Student: What are the target and the starting binder?

Tutor: The target is an NADPH-dependent ferric siderophore reductase from Actinomycetes: MLRITLAGPGLDGFHSYQCDDHVKIVFPDPDGTHRVPTPNAHQMLDWPKPLPTTRRYTVRRYSGGRELDLDFVVHSGGLASTWAERLAVGDPVAIAGPPGAKSFPHNYGHYVFAVDPTGLPAAARWLEESPRDVSVDLVVEFDHEDETGYPLAERAGLRTRWVPRSLLAATVMELPAVPNTFLFAAGEADEIRPLRAWNKDHSLVTGYWKRGVADADED

The binder is a 65-residue minibinder: MKLLKLERLTKNENGRWPYRLEVGDKVVEFEAPSSDKSVLIEVWHDGDILYVEVNGKRYELELEE

Here is the predicted structure of the unmutated complex.
Amino acid sequence: MLRITLAGPGLDGFHSYQCDDHVKIVFPDPDGTHRVPTPNAHQMLDWPKPLPTTRRYTVRRYSGGRELDLDFVVHSGGLASTWAERLAVGDPVAIAGPPGAKSFPHNYGHYVFAVDPTGLPAAARWLEESPRDVSVDLVVEFDHEDETGYPLAERAGLRTRWVPRSLLAATVMELPAVPNTFLFAAGEADEIRPLRAWNKDHSLVTGYWKRGVADADED
Amino acid sequence: MKLLKLERLTKNENGRWPYRLEVGDKVVEFEAPSSDKSVLIEVWHDGDILYVEVNGKRYELELEE
């Protein structure tokens, strides 16, 4: 996991009220040209044509109107990871959003978070910024063991379980039953699909990506 | 920056869920179908107005200093 901190006057008026809020990073074209969207008269964006390449990233932290943290999954050959590894301080970065997010009810007594590395920033943000009077089971997939060092807020009633890739849904399904539970799941679409039935009417289960599908950044 | 707070209240006699949304010091109350598990919420500022859009319905809230 790599953290990029953005700063500058382009963040004036930036806001994020939801733990799974995201921004789009607008990547330069292969030749290095930045083609960026511009605001229009309807509080929306006019995008250049053809569309530039974009990827969605969860707002991990936004500090005092000054700094925006985005956490990236690092893997060989990934467009966003390769780009992020080449950045230097002061390099320009174009972002769009956040456009809004699906929010879940915050008045449950217990929460289960089932996330892989792509969903971990949202869960971590929620642990920092949510009410402290609820209990939480956090089940986190890792691809590499050094990912288990990702910083998580310490809070009463939090139990964290790190599991190898592919064990997320099975681990969640074996958790002890707790009344008044809400499930938040985010990660690879096929891996989390079984969780749609686990706590059916009291869950938000969102595929953040799909294995074998490039640019699968939509739900 | 403080997260919004969303509460789902006891279902109405008509089968709809009442919700209470807090964004900072502002409160929005609305209802949604019983089938909804989550709510799409957009929040943005324009001058002294806080805009909250919930499932396509827009609310305008004045930001009094």

Student: Where do they meet?

Tutor: The binder's N-terminal segment and fourth strand lie along target residues H15 to C19 and P99 to Y108, with the target's D201 to L204 alongside. All structures and binding effects here are predicted, not measured.

Student: What does the binder replacement V39S do?

Tutor: The predicted effect is strongly negative. V39, in the fourth strand, shares a backbone hydrogen bond with target S103, but the variant cannot be placed reliably. Serine could make that bond too, so its weaker strand preference may be the cause.

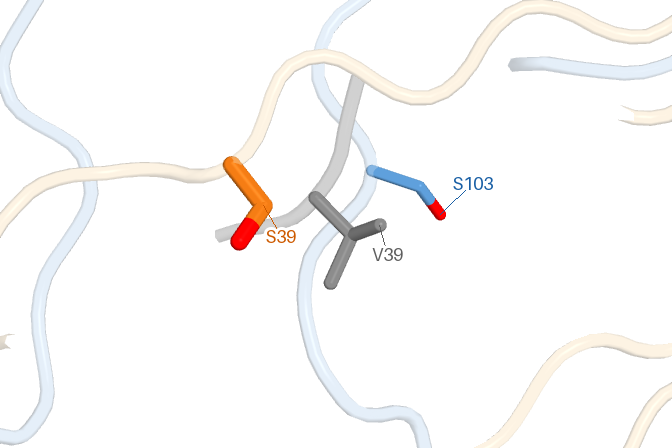
V39S overlaid on the baseline pose near target S103, with the old side chain gray, the new one orange and target residues blue. The close-ups each come from a single predicted structure, whose polar contacts are dashed; the text counts only contacts that most of the models share.

Student: And V39R?

Tutor: It is predicted to be neutral. Arginine hydrogen-bonds to the backbone of target S203, perhaps offsetting the lost pairing with S103.

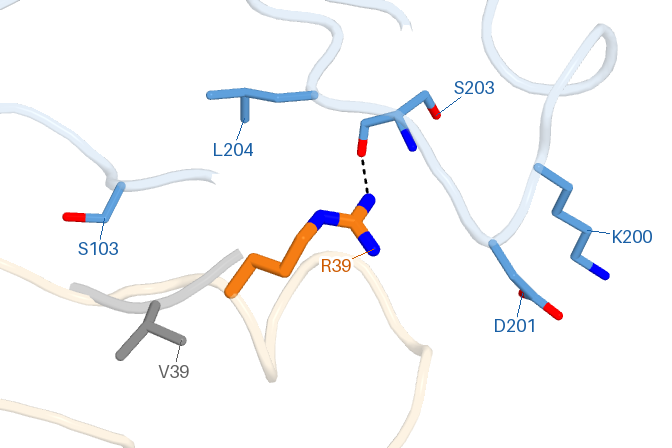
V39R with target S103, D201 and S203.

Student: What about Y51D?

Tutor: Predicted affinity is about the same. Neither residue at this fifth-strand position keeps a steady hold on the target. The starting design remains the baseline.

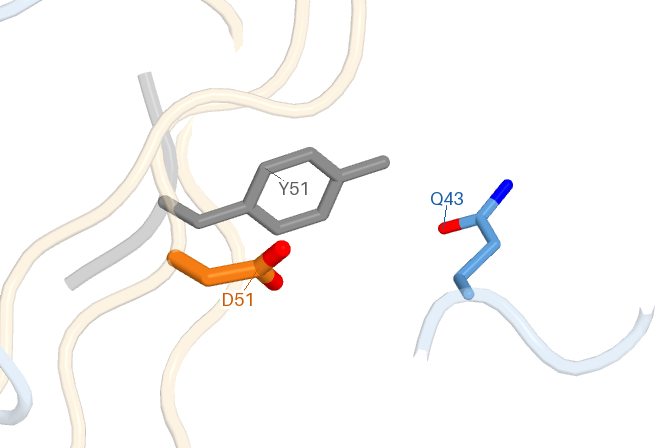
Y51D with target Q43.

Student: How does L6E+V43Y fare?

Tutor: It is far less likely to bind, by the model. In the first strand, L6 rests against target S103, F104 and P105 and makes backbone hydrogen bonds with H106. Binder V43 meets target H15 and Y17. The variant has no dependable pose, and either the charge or the bulk could be responsible.

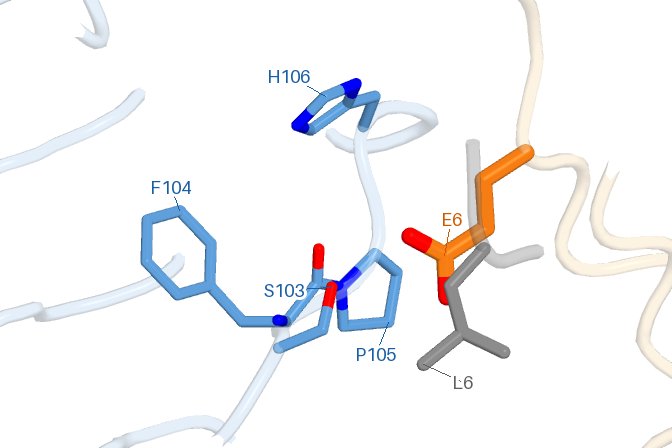
L6E with target S103 to H106.

Student: What happens with M1G?

Tutor: It is expected to hurt badly. The terminal methionine leans on target S16 and Y62. Glycine has no side chain to offer them, and the binder's placement becomes uncertain.

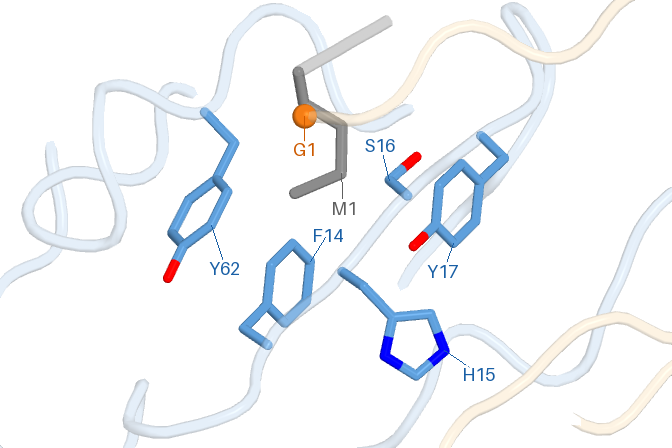
M1G overlaid on the baseline pose near target S16 and Y62.

Student: And L6N?

Tutor: Predicted affinity is much lower, and no reliable pose emerges. Asparagine is close to leucine in size but polar, which suggests that the patch around target F104 and P105 needs a hydrophobic partner.

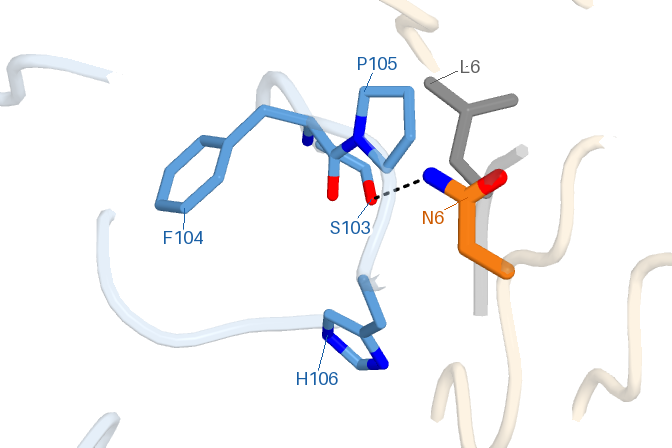
L6N with target S103 to H106.

Student: What does L40Y+E42Q do?

Tutor: The predicted effect is positive. In the fourth strand, L40 touches target A101, whereas tyrosine spans G100 to K102. Glutamine trades E42's contact with P99 and G100 for a hydrogen bond to the P99 backbone, which its amide can donate and a carboxylate cannot. Binder R58 also gains a hydrogen bond to target Q43. Either replacement may drive the gain, and both enter the baseline.

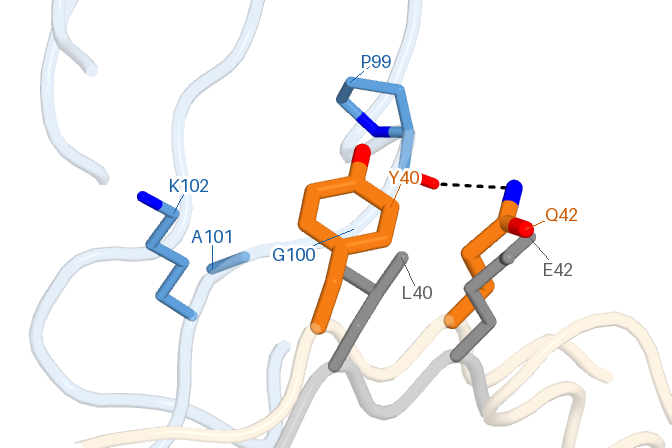
L40Y+E42Q with target P99 to K102.

Student: What about K37M?

Tutor: It is expected to make little difference. In this baseline, the loop residue K37 only grazes target P105, F182 and S203. Methionine lies against D201 instead, so the lysine's charge seems dispensable. The baseline stands.

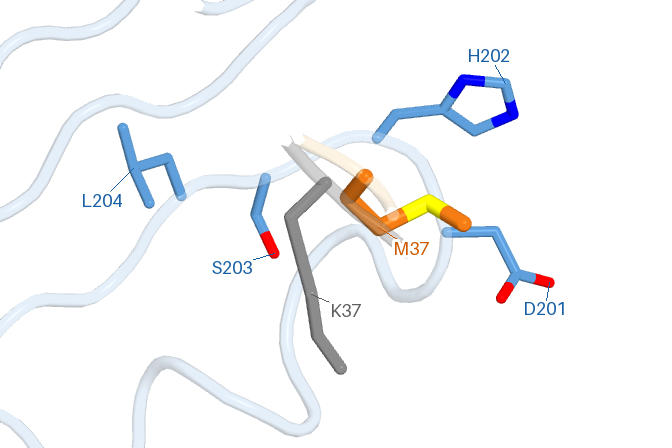
K37M with target D201 to L204.

Student: And K37A+I41V?

Tutor: This design is more likely to bind, by the model. Alanine settles against target P105, and nearby binder S35 gains a hydrogen bond to target D201. Valine keeps I41's backbone bonds to target Q18 and A101 but gives up contact with S103. Smaller side chains may allow closer seating, though their contributions cannot be separated. Both are carried forward.

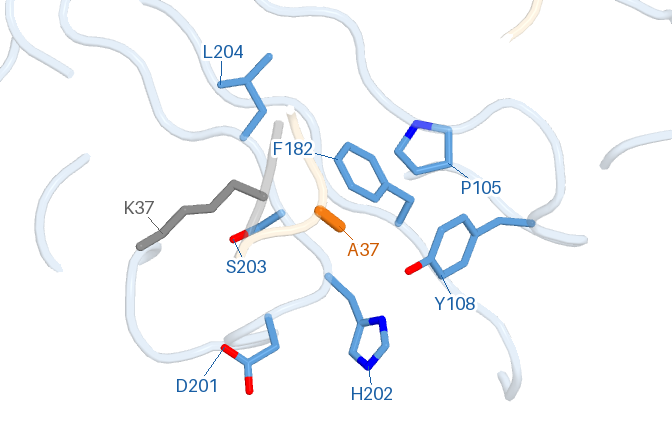
K37A with target P105, F182 and D201.

Student: How does M1Y+K2I fare?

Tutor: It is predicted to be highly deleterious. M1 now contacts target R61, Y62 and E129, while binder K2 skims S16, Y17 and E129. The variant finds no trustworthy pose. A rigid ring may fit poorly, or the charge near E129 may be missed.

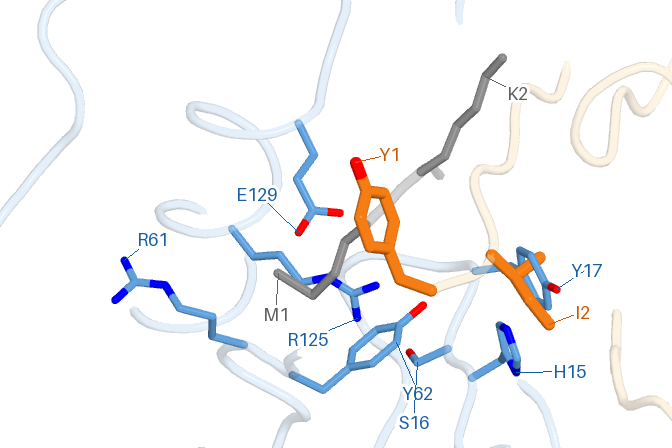
M1Y+K2I overlaid on the baseline pose near target Y17, Y62 and E129.

Student: What happens with R8K+V39I?

Tutor: Predicted affinity falls sharply. R8 touches target P105 and hydrogen-bonds with N107 and H202, while V39 pairs with S103. Both replacements are conservative, yet the pose becomes uncertain. Lysine may fail to reproduce arginine's hydrogen bonding, but isoleucine could also be at fault.

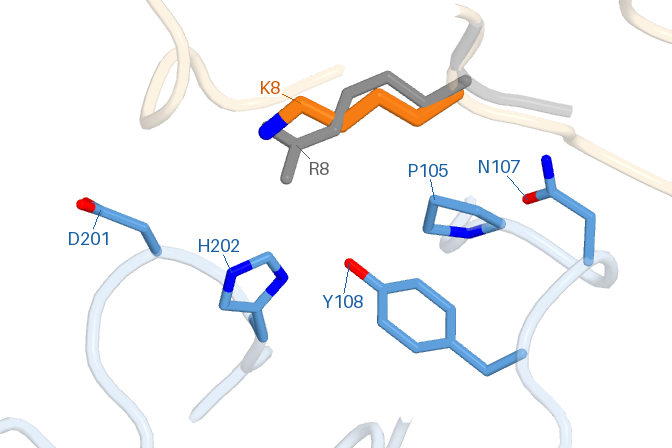
R8K overlaid on the baseline pose near target P105, N107 and H202.

Student: And A37V+Q42I?

Tutor: The pair is expected to hurt. Residue 37 shifts from target P105 to D201, and binder S35 loses its bond to D201. Isoleucine still touches target G100 but cannot make glutamine's hydrogen bond to P99. Either loss could explain the decline.

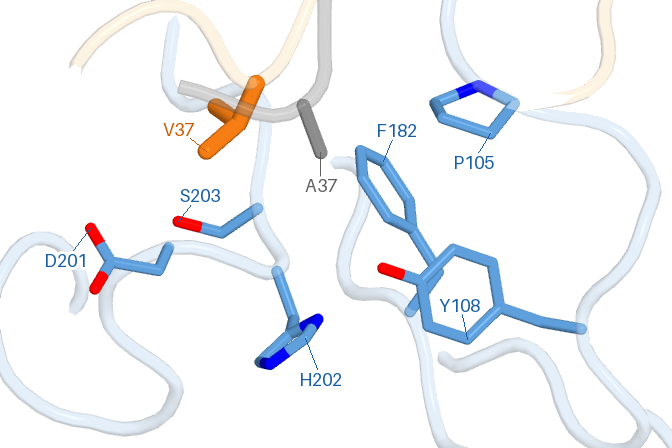
A37V with target P105, F182 and D201.

Student: What does S38A do?

Tutor: It is predicted to be beneficial. The loop serine contacts target L204, while alanine only brushes K102 to F104, F182, S203 and L204. The contacts offer no clear explanation, though a methyl group may suit these partly hydrophobic surroundings better than a hydroxyl. S38A joins the baseline.

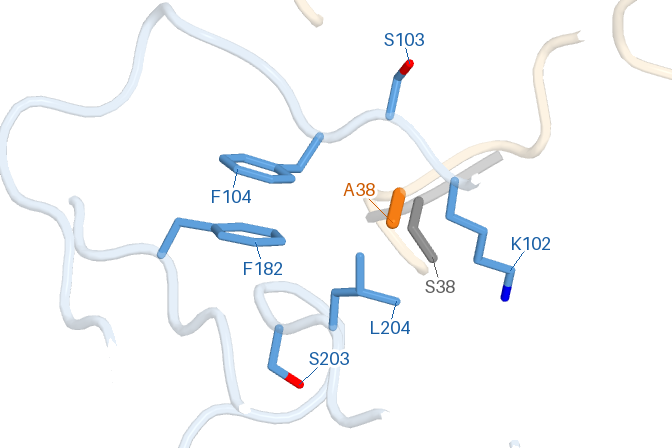
S38A with target F104, F182 and L204.

Student: What about M1W+L6E?

Tutor: The predicted effect is strongly negative, and the binder cannot be positioned with confidence. M1 only lightly meets target S16, Y62 and E129 in this baseline, while L6 still covers S103 to P105. Losing that leucine fits the L6N result, although tryptophan may contribute.

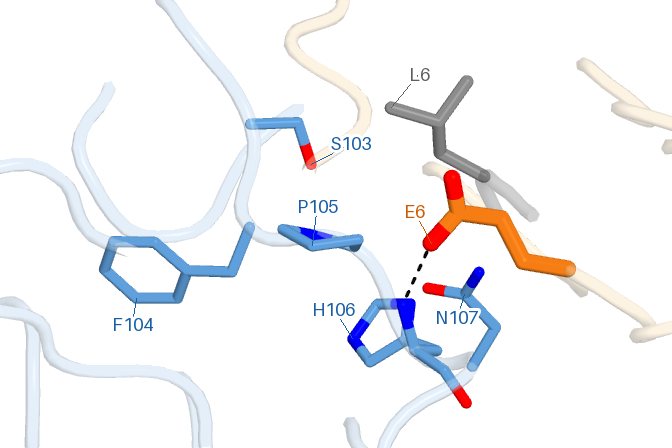
L6E with target S103 to N107.

Student: And L3Y+E7R?

Tutor: This design is much less likely to bind, by the model. L3, in the N-terminal loop, nestles among target Q18, C19, R125, W126 and E129. Tyrosine touches just E129 and S130, perhaps because it is too large for that spot. Arginine also loses E7's contact with target N107, so the blame may be shared.

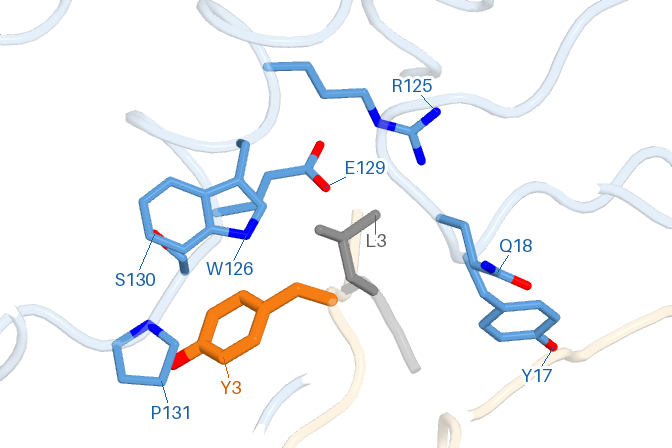
L3Y with target Q18, W126, E129 and S130.

Student: How does L4F+Y40F fare?

Tutor: Predicted affinity is far lower, with no dependable pose. L4 pairs its backbone with target Y17 and lies against Y17 and Q18, while Y40 covers G100 to K102. Phenylalanine might crowd position 4, or the tyrosine hydroxyl might matter.

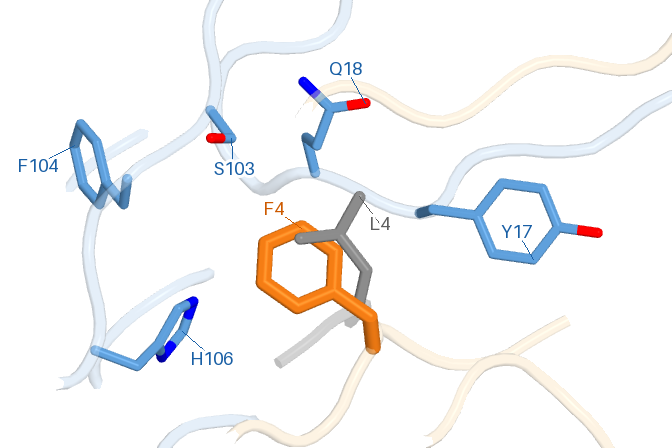
L4F with target Y17, Q18 and H106.

Student: What happens with K5V?

Tutor: It is predicted to be neutral. Both side chains rest against target H106 from the first strand, so that contact apparently needs no charge. The baseline keeps K5.

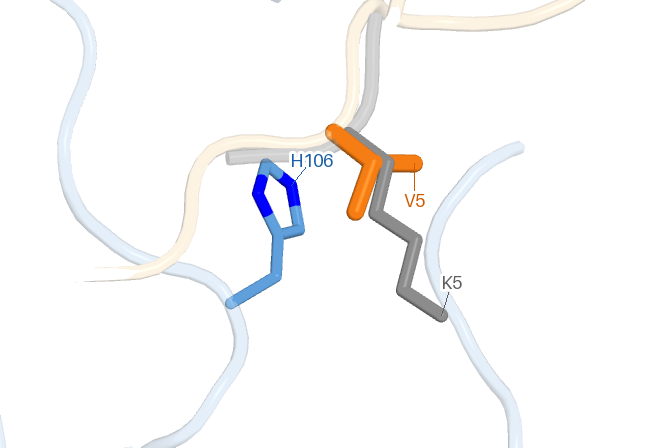
K5V with target H106.

Student: And L3G+V41Y?

Tutor: It is expected to hurt greatly. Glycine gives up L3's contacts around target W126 and merely skims Y17. Tyrosine keeps the backbone pairing with target A101 and adds a hydrogen bond to D21, but loses V41's backbone bond to Q18. Lost leucine packing or crowding by tyrosine may outweigh the new contacts.

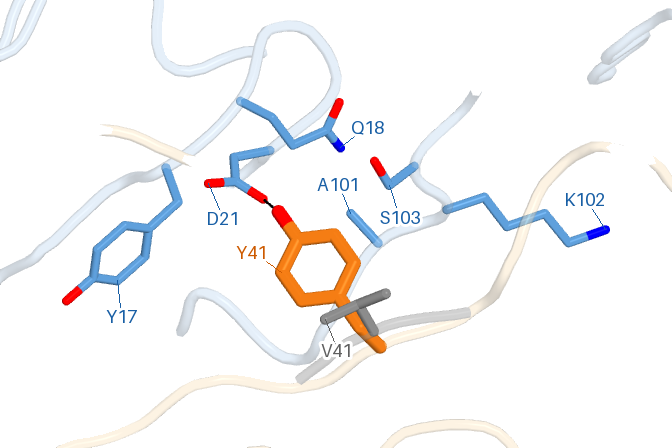
V41Y with target Q18, D21 and A101.

Student: Which design comes out best overall?

Tutor: The one carrying K37A+S38A+L40Y+V41 in place of I41+E42Q, with a confidently modelled interface and far higher predicted affinity than the start: MKLLKLERLTKNENGRWPYRLEVGDKVVEFEAPSSDAAVYVQVWHDGDILYVEVNGKRYELELEE

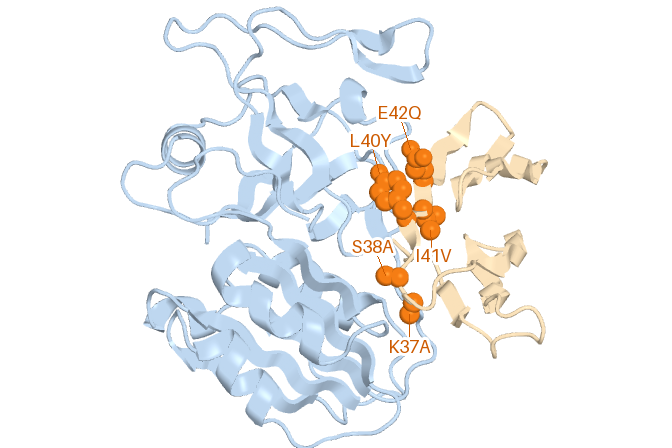
The final complex, with the target pale blue, the binder pale orange and side chains that differ from the start as orange spheres.

Student: What does this target want from a binder?

Tutor: The predictions favor backbone pairing from binder positions 4, 6, 39 and 41 to target Y17, H106, S103 and A101, supported by hydrophobic side chains. The case is clearest for leucine at 6, beside target F104 and P105. Leucines at 3 and 4 and arginine at 8 also look worth keeping, though they change only in paired replacements.

Alanine is favored at 38. With the same caution about pairs, so are alanine at 37, tyrosine at 40, valine at 41 and glutamine at 42, which hydrogen-bonds to the target's P99 backbone. Positions 5 and 51 tolerate the replacements tried, and 39 accepts arginine.

The predictions argue against polar residues at 6, serine at 39 and glycine at 1. Every design with a new aromatic ring at 1, 3, 4, 41 or 43 also fares poorly, although each carries another replacement that could be responsible.